Substitutions in a nanobody directed at a thioredoxin family protein

The surface covered by this nanobody (VHH) consists mainly of strands and loops, with a small contribution from a helix, on a thioredoxin family protein from a Candidatus Melainabacteria bacterium. The structures and outcomes described here are all predictions, with no affinity measurements behind them.

Target sequence: MQSIDPVEFEQIVTKTKNSKLIILDIYHDRCESCKQIEPVMEELKNDLSGNPNISFLKYDLSNPLTIYKSRKIAKELDLENLYKAQRYSGVVLFIDNNSKQVIDTLIAEYDITRYRKVIEERFKNLNS

Starting nanobody: DVQLVESGGGLVQPGGSLRLSCAASGRTFSSYRFGWFRQAPGKAREFVVAIKTNGGTVDAVSLEGRFTISRDNAKNTVYLQINSLRPEDTAVYYCASTTGVVGPALPLPEGYDYWGQGTLVTVSS

The two are predicted to dock like this:
């Protein structure tokens, strides 16, 4: 098995463990909608980079190496069962990090304002 | 109402490719979402891939990107390109459509109002 960059791995795990809301992108490099979601995720990451309570993960199903790396991170975050249950790509999941439950889903969605609305609504509920 | 007729099924060898067509007749084609489903003998109908009116697609993860949906609004036709065929891909393939509810229902059979009669794909050794 090929190893994961330990610095990158530690940074992702630490950030996510300290967050309340996880935004999980179910990605595959042959998935056209996944490629269109990618710039939306990058803009959201930039917009929310200063918020320690919101984290971003990618379950990258493109090849055995990316699957292995994604699942190693999921195992450290108690998300392994959630990852095993995923059946569709082109999907973004919103996860309550405390319960590990999916609390919202956007499918083949390219409009960033839809993402901002879901984030705002779901994050408010998690903080109340 | 819309009527859907699948074609292009047949017997293929493992590792081969096949393109299925779904001819849609009836009202405005461009306002419909389309999905491909399949059903192997003795198994439940399984989601393959879907396409929204905006061209966005949702893929079944287990199929490893081997299945590609496309639409041609000028020909009122939806396609399913199947690559790297395996014996487990043997199934009746169904085209489905809806103008209705979006979101979580797109990969679910209950999210679709209209269905074709199916076309059989057999992958043999």
């Amino acid at each position: 098995m090929q190893s994961i960059d330990p610095v990158e791995f530690e940074q992702i795990v630490t950030k996510t463990k300290n967050s309340k809301l996880i935004i999980l992108d179910i990605y595959h490099d042959r998935c056209e909608s996944c490629k269109q979601i990618e710039p939306v995720m990058e803009e959201l990451k930039n917009d929310l980079s200063g918020n320690p309570n919101i984290s971003f993960l990618k379950y990258d199903l493109s090849n055995p190496l990316t699957i292995y790396k994604s699942r190693k991170i999921a195992k450290e975050l108690d998300l392994e069962n959630l990852y095993k249950a995923q059946r569709y790509s082109g999907v973004v999941l919103f996860i309550d990090n405390n319960s590990k439950q999916v609390i919202d889903t956007l499918i083949a969605e390219y409009d960033i304002t839809r993402y901002r609305k879901v984030i705002e609504e779901r994050f408010k509920n998690l903080n109340s | 109402d819309v009527q859907l007729v699948e074609s292009g099924g047949g017997l293929v060898q493992p590792g081969g490719s096949l393109r299925l067509s779904c001819a849609a007749s009836g009202r405005t084609f461009s306002s419909y979402r389309f999905g491909w489903f399949r059903q192997a003998p003795g198994k439940a109908r399984e989601f393959v891939v879907a396409i929204k009116t905006n061209g966005g697609t949702v893929d079944a993860v287990s199929l490893e990107g081997r299945f590609t949906i496309s639409r041609d609004n000028a020909k009122n036709t939806v396609y399913l390109q199947i690559n790297s065929l395996r014996p487990e891909d043997t199934a009746v393939y169904y085209c489905a459509s809806t103008t209705g509810v979006v979101g979580p229902a797109l990969p679910l059979p209950e999210g679709y109002d209209y269905w074709g009669q199916g076309t059989l794909v057999t992958v043999s050794s």

Residues are numbered sequentially along each chain rather than by an antibody scheme, and belong to the binder unless marked as the target's. In the starting design, Phe47 and Pro107 rest against target Tyr88, and Val58 against target Ile107. Asp59 and Val61 pair backbone to backbone with target Ser89 and Arg87, respectively, while Lys52 and Thr57 hydrogen-bond to target Ala108 and Ser33. Each variant is made from, and compared with, the current lead, the best design up to that point.

1. The combination of p.Lys52Glu, p.Val58Arg and p.Asp59Asn in CDR2 with p.Leu108Gly in CDR3 is computed to be strongly unfavorable. It removes the amine that bonds to the backbone of target Ala108 and puts a charge where valine meets the nonpolar target Ile107. Either change could be costly, but the variant has no reliable pose from which to judge.

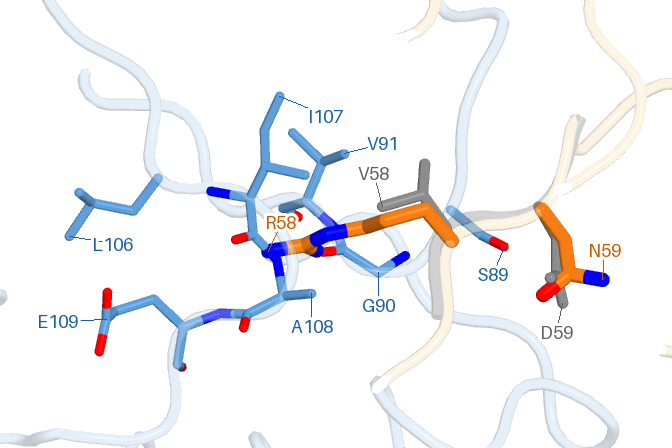
Substitutions p.Val58Arg and p.Asp59Asn overlaid on the earlier pose, with old side chains gray, new ones orange, and target residues, including Ser89 and Ile107, blue. Throughout, dashed lines are the polar contacts of just the one model drawn; some don't hold up in repeat predictions, and the text doesn't count them.

2. On its own, p.Lys52Phe in CDR2 is computed to be unfavorable. A phenyl ring cannot reproduce lysine's hydrogen bond to the backbone of target Ala108. That loss may account for the result in this background, although the new complex cannot be modelled with confidence.

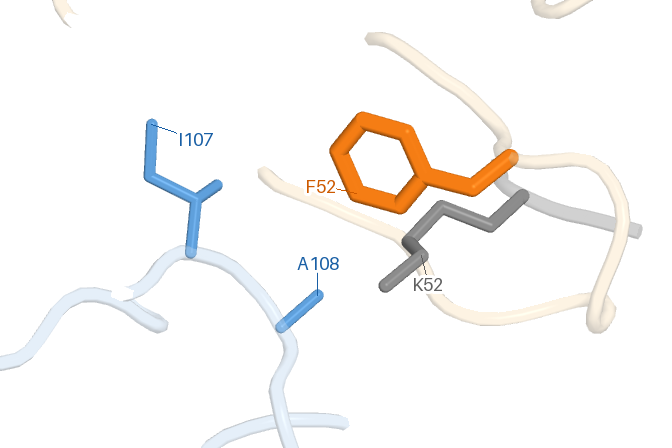
Substitution p.Lys52Phe beside target Ile107 and Ala108.

3. A variant joining p.Gly56Phe and p.Val58Leu in CDR2 to p.Leu106Met in CDR3 is computed to be strongly unfavorable. In the current lead, Gly56 grazes target Ala108 and Tyr110, Val58 lies against target Ile107, and Leu106 just reaches that isoleucine. Extra bulk may crowd CDR2, but no dependable pose confirms this.

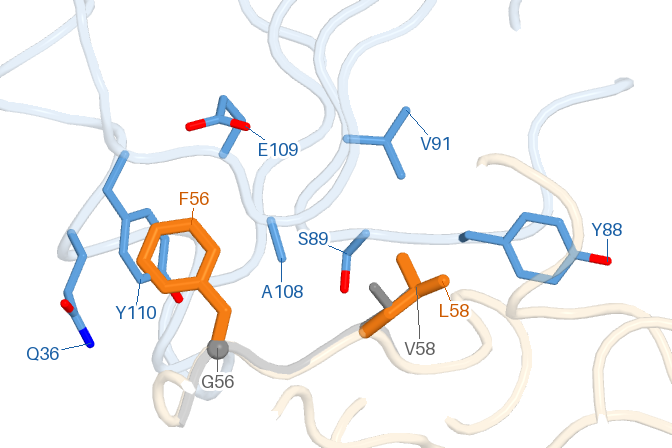
Substitutions p.Val58Leu and p.Gly56Phe overlaid on the earlier pose, near target Tyr88, Ala108 and Tyr110.

4. In CDR3, p.Pro107Leu is computed to be favorable, and the variant becomes the current lead. Leucine keeps proline's contact with target Tyr88 and also reaches target Ile107. Its longer, branched side chain probably covers more of the hydrophobic patch that these two residues form.

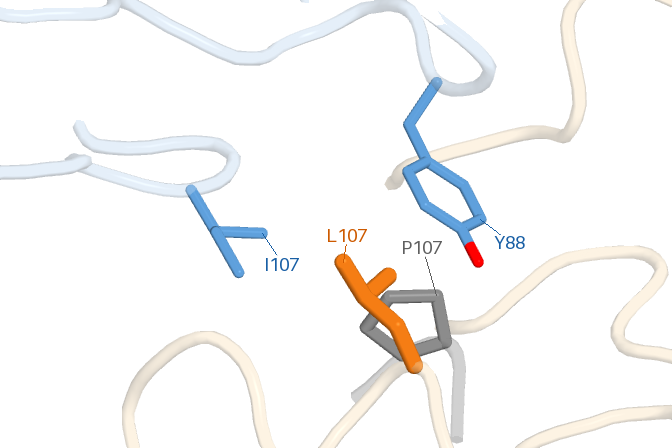
Substitution p.Pro107Leu with target Tyr88 and Ile107.

5. Together, p.Asn54Arg and p.Gly56Phe in CDR2 and p.Leu107Tyr in CDR3 are computed to be strongly unfavorable. Asn54 and Gly56 only skim target Ala108 and Tyr110, whereas Leu107 sits against target Tyr88 and Ile107. All three replacements are larger and may not fit, though their positions remain uncertain.

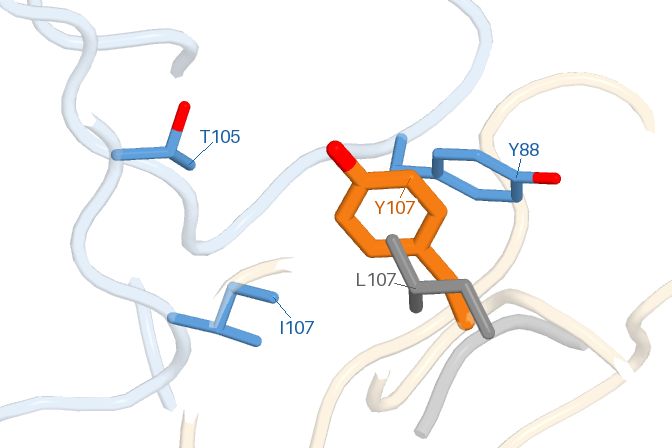
Substitution p.Leu107Tyr near target Tyr88, Thr105 and Ile107.

6. Combining p.Lys52Phe with the CDR3 substitutions p.Gly103Arg and p.Pro104Arg is computed to be strongly favorable, and all three are carried forward. In the preceding lead, Lys52 bonds to the backbone of target Ile107 and Ala108 and forms a salt bridge with target Glu109. Arg103 now makes these interactions and rests on target Ile107, which glycine scarcely reached. Phe52 lies against target Ile107 and Ala108, while Arg104 remains peripheral. Val58 shifts to target Tyr88, and both it and Leu107 leave target Ile107. By taking over lysine's polar role, Arg103 may make Phe52 acceptable here, although this variant does not separate their contributions.

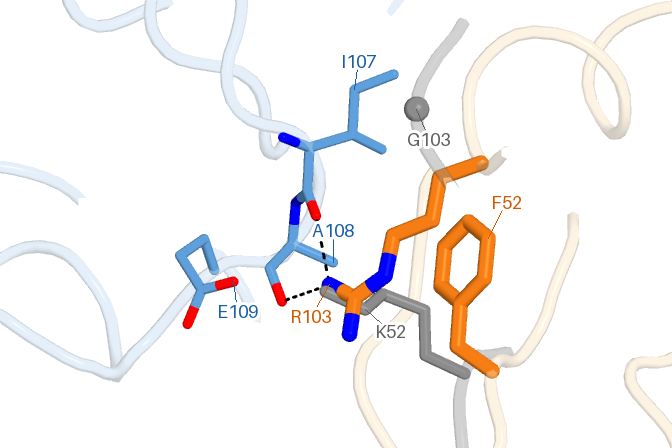
Substitutions p.Lys52Phe and p.Gly103Arg with target Ile107, Ala108 and Glu109.

7. The set p.Gly56Gln, p.Thr57Asn, p.Arg104Thr and p.Leu107Gln, spanning CDR2 and CDR3, is computed to be strongly unfavorable. In the current lead, Thr57 bonds to target Ser33 through both backbone and side chain, and Leu107 lies on target Tyr88. Glutamine is plausibly a poorer partner for that ring, but no trustworthy pose emerges to locate the cause.

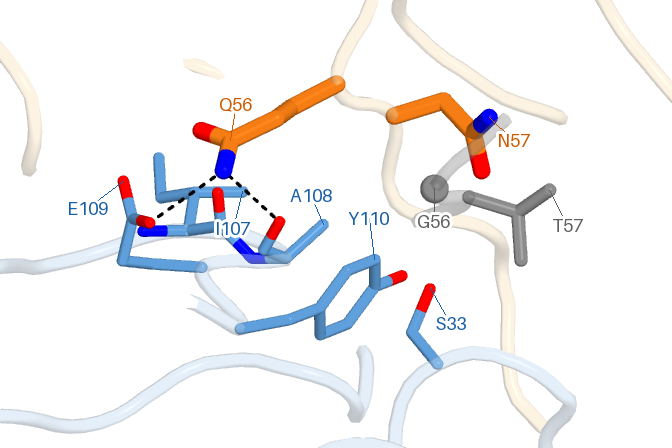
Substitutions p.Thr57Asn and p.Gly56Gln near target Ser33, Ala108 and Tyr110.

8. The single CDR3 substitution p.Arg103Asp is computed to be strongly unfavorable. The hydrogen bonds to the backbone of target Ile107 and Ala108 disappear, as does the salt bridge to target Glu109, leaving only a glancing contact with the isoleucine. Aspartate is short, cannot donate to backbone carbonyls when ionized, and shares the glutamate's charge, so this site appears to reward a long, positive donor.

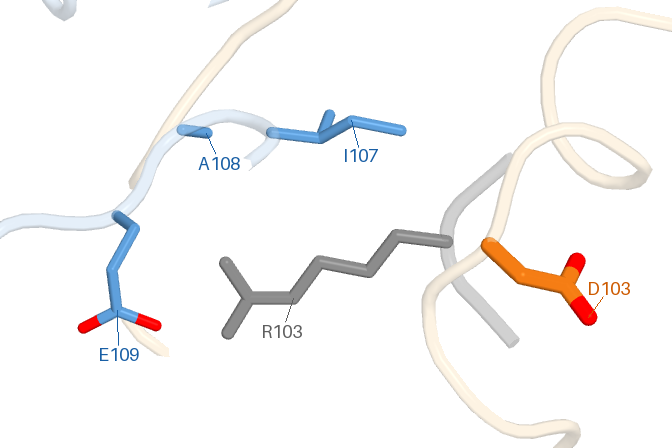
Substitution p.Arg103Asp beside target Ile107, Ala108 and Glu109.

9. With p.Phe52Ile, p.Gly56Tyr, p.Arg104Gln and p.Leu107His, the result is computed to be strongly unfavorable. These alter the nonpolar contacts of Phe52 with target Ile107 and Ala108 and of Leu107 with target Tyr88, and add a ring where Gly56 skims the surface. Poorer packing and crowding are both possible, but the modelled arrangement is too uncertain to distinguish them.

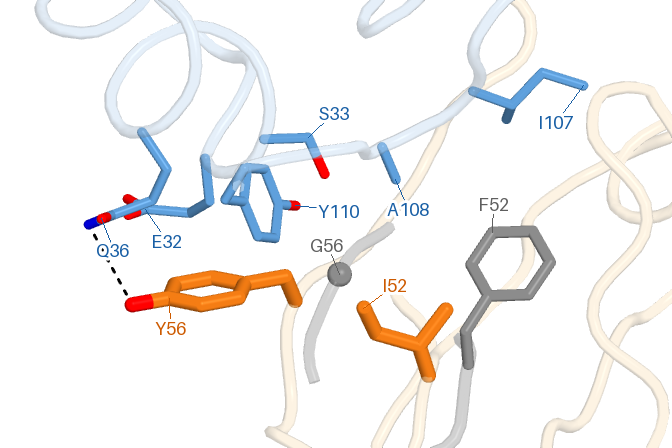
Substitutions p.Gly56Tyr and p.Phe52Ile near target Ser33, Ile107, Ala108 and Tyr110.

10. The variant carrying p.Gly56Tyr, p.Asp59Pro and p.Arg103Lys is computed to be strongly unfavorable. In the current lead, Asp59 hydrogen-bonds to target His28 and Ser89 and pairs with the latter's backbone. Proline lacks both the carboxylate and a backbone amide hydrogen, while lysine keeps arginine's charge with fewer donor groups. Without a credible pose, lost hydrogen bonding remains an inference.

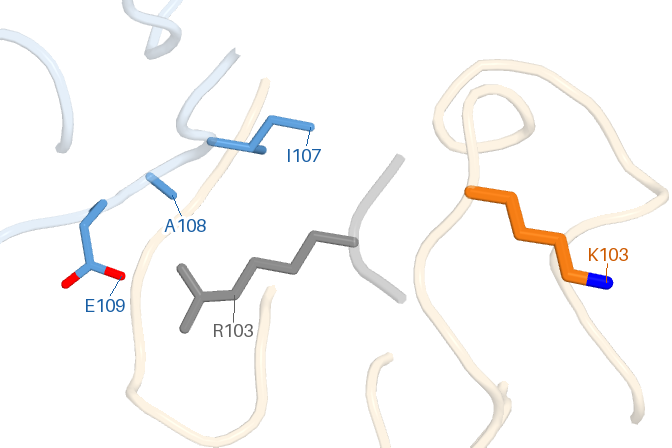
Substitution p.Arg103Lys overlaid on the earlier pose, with target Ile107, Ala108 and Glu109.

11. Introducing p.Asn54Met, p.Val58Leu and p.Arg103Ile is computed to be strongly unfavorable. Asn54 and Arg103 both bond to the backbone of target Ala108 in the current lead, and Val58 meets target Tyr88. Methionine and isoleucine side chains cannot donate such bonds, which may matter, although the variant cannot be placed reliably.

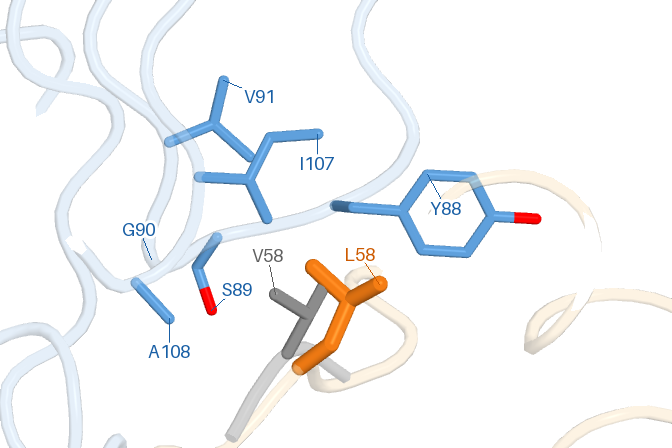
Substitution p.Val58Leu among target Tyr88, Val91 and Ile107.

12. When p.Tyr32Asn in CDR1 accompanies p.Arg103Ala and p.Arg104Pro, the change is computed to be strongly unfavorable. Tyr32 has no persistent target contact and Arg104 only marginal ones, whereas alanine removes the group through which Arg103 engages target Ile107 to Glu109. That loss is a plausible contributor, but the pose is unresolved and the other substitutions may share responsibility.

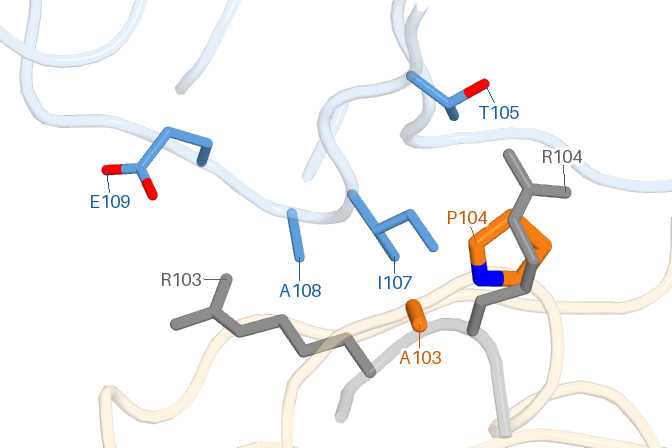
Substitutions p.Arg103Ala and p.Arg104Pro near target Thr105, Ile107 and Glu109.

13. The trio p.Phe52Leu, p.Thr57Tyr and p.Arg103Gln is computed to be unfavorable. Leu52 contacts target Ala108 but no longer target Ile107. Gln103 retains the packing and hydrogen bond at that isoleucine, but loses the bond to target Ala108 and the salt bridge. Tyr57 keeps its backbone bond to target Ser33 and exchanges the side-chain bond for one to the backbone of target Glu32, while Val58 returns from target Tyr88 to Ile107. Partial preservation of arginine's role may explain the milder penalty.

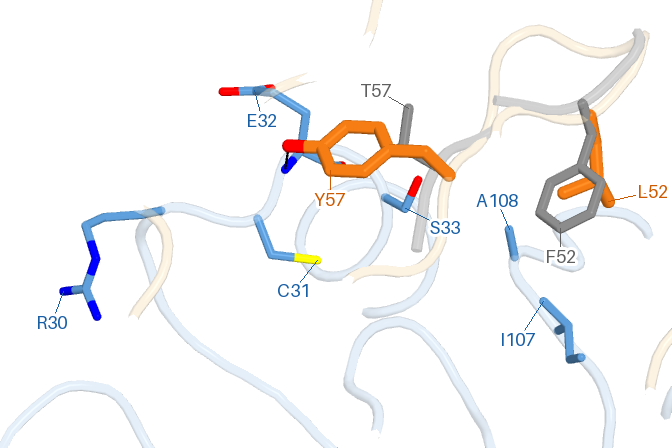
Substitutions p.Thr57Tyr and p.Phe52Leu with target Glu32, Ser33, Ile107 and Ala108.

14. Taken alone, p.Arg104Pro in CDR3 is computed to be strongly unfavorable. Proline settles against target Ile107, which Arg104 only brushed, and Val102 gains a contact there too. However, Arg103 loses its packing on that residue and its hydrogen bonds to the backbone of target Ile107 and Ala108. Proline's rigidity probably reshapes the loop at its neighbor's expense, a cost that the added nonpolar contact does not repay.

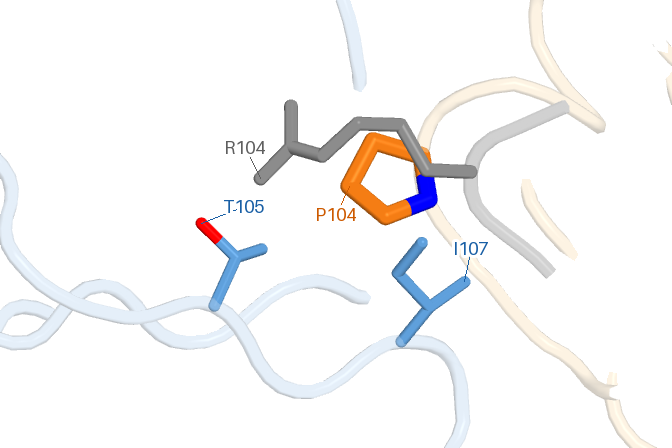
Substitution p.Arg104Pro beside target Thr105 and Ile107.

15. The combination of p.Arg33Asn in CDR1 with p.Gly100Ser, p.Val101Thr and p.Val102Asn in CDR3 is computed to be favorable and becomes the current lead. None of these positions steadily contacts the target, before or after. Instead, Arg104 gains a salt bridge with target Asp104, a hydrogen bond to the backbone of target Thr105 and packing against target Ile107, while Asp59 loses a hydrogen bond to target Ser89. The benefit seems indirect, perhaps through repositioning of CDR3, and cannot be assigned to one substitution.

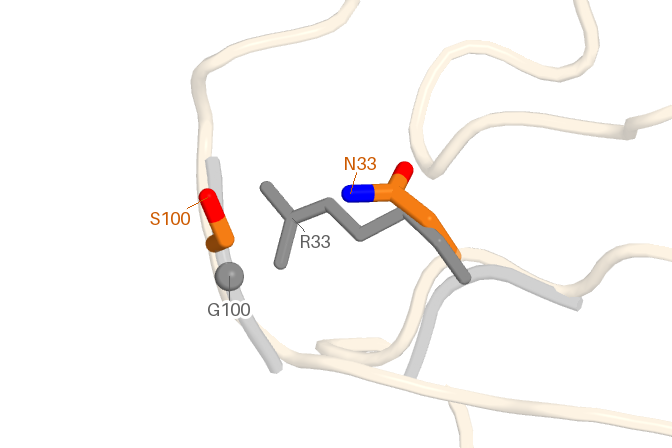
Substitutions p.Arg33Asn and p.Gly100Ser, with no target residue near enough to be drawn.

16. Jointly, p.Asn54Leu, p.Val58Met, p.Asp59Thr and p.Leu107Phe are computed to be strongly unfavorable. In the current lead, Asn54 and Asp59 bond to target Ala108 and His28, Val58 lies against target Tyr88 and Val91, and Leu107 shares the tyrosine. The replacements may sacrifice polar bonds and overfill this patch, but no secure pose shows their effect.

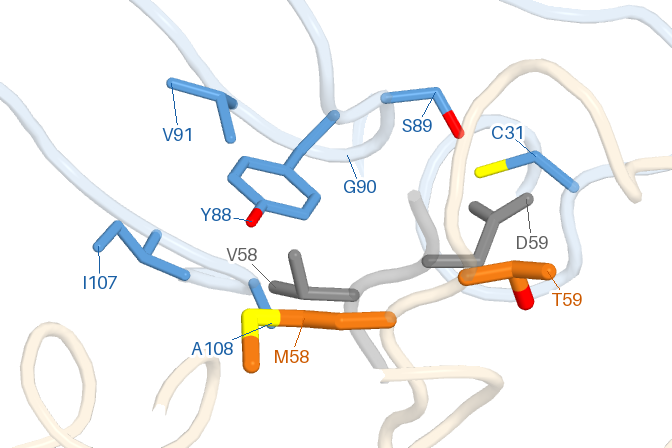
Substitutions p.Val58Met and p.Asp59Thr near target Tyr88, Ser89 and Val91.

The best design overall is variant 15, which is computed to be strongly favorable relative to the start and has a confidently predicted interface. It carries p.Arg33Asn, p.Lys52Phe, p.Gly100Ser, p.Val101Thr, p.Val102Asn, p.Gly103Arg, p.Pro104Arg and p.Pro107Leu.

Final nanobody: DVQLVESGGGLVQPGGSLRLSCAASGRTFSSYNFGWFRQAPGKAREFVVAIFTNGGTVDAVSLEGRFTISRDNAKNTVYLQINSLRPEDTAVYYCASTTSTNRRALLLPEGYDYWGQGTLVTVSS

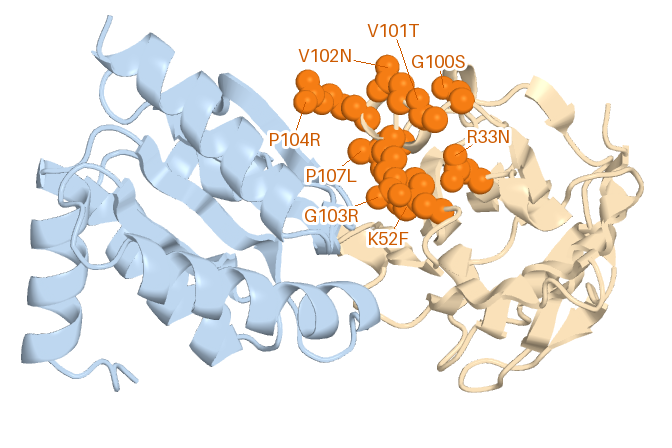
The final complex, with the target pale blue, the binder pale orange and side chains that differ from the start shown as orange spheres.

The predictions favor, most clearly, a long, positive hydrogen-bond donor at binder position 103, facing the backbone of target Ile107 and Ala108 near the acidic target Glu109. Arginine fills this role, accompanied by nonpolar packing from Phe52 and a hydrogen bond from Asn54, although Phe52 is unfavorable when introduced alone. A second arginine at binder position 104 can reach target Asp104 and Thr105 when positions 33 and 100 to 102 carry small polar residues.

Around target Tyr88, the favored design places hydrophobic side chains: Phe47, Val58, Val61 and Leu107, the last preferred to proline in a direct comparison. Backbone hydrogen bonds from Thr57, Asp59, Val61 and Glu64 to target Ser33, Ser89, Arg87 and Arg30, respectively, complete the interface, together with the contact between Asp59 and target His28.

The predictions argue directly against aspartate at binder position 103 and against proline immediately after Arg103. They also disfavor enlarging Gly56 or Val58, replacing Asp59, and exchanging Leu107 for an aromatic or polar residue, though these cautions rest only on variants with several substitutions.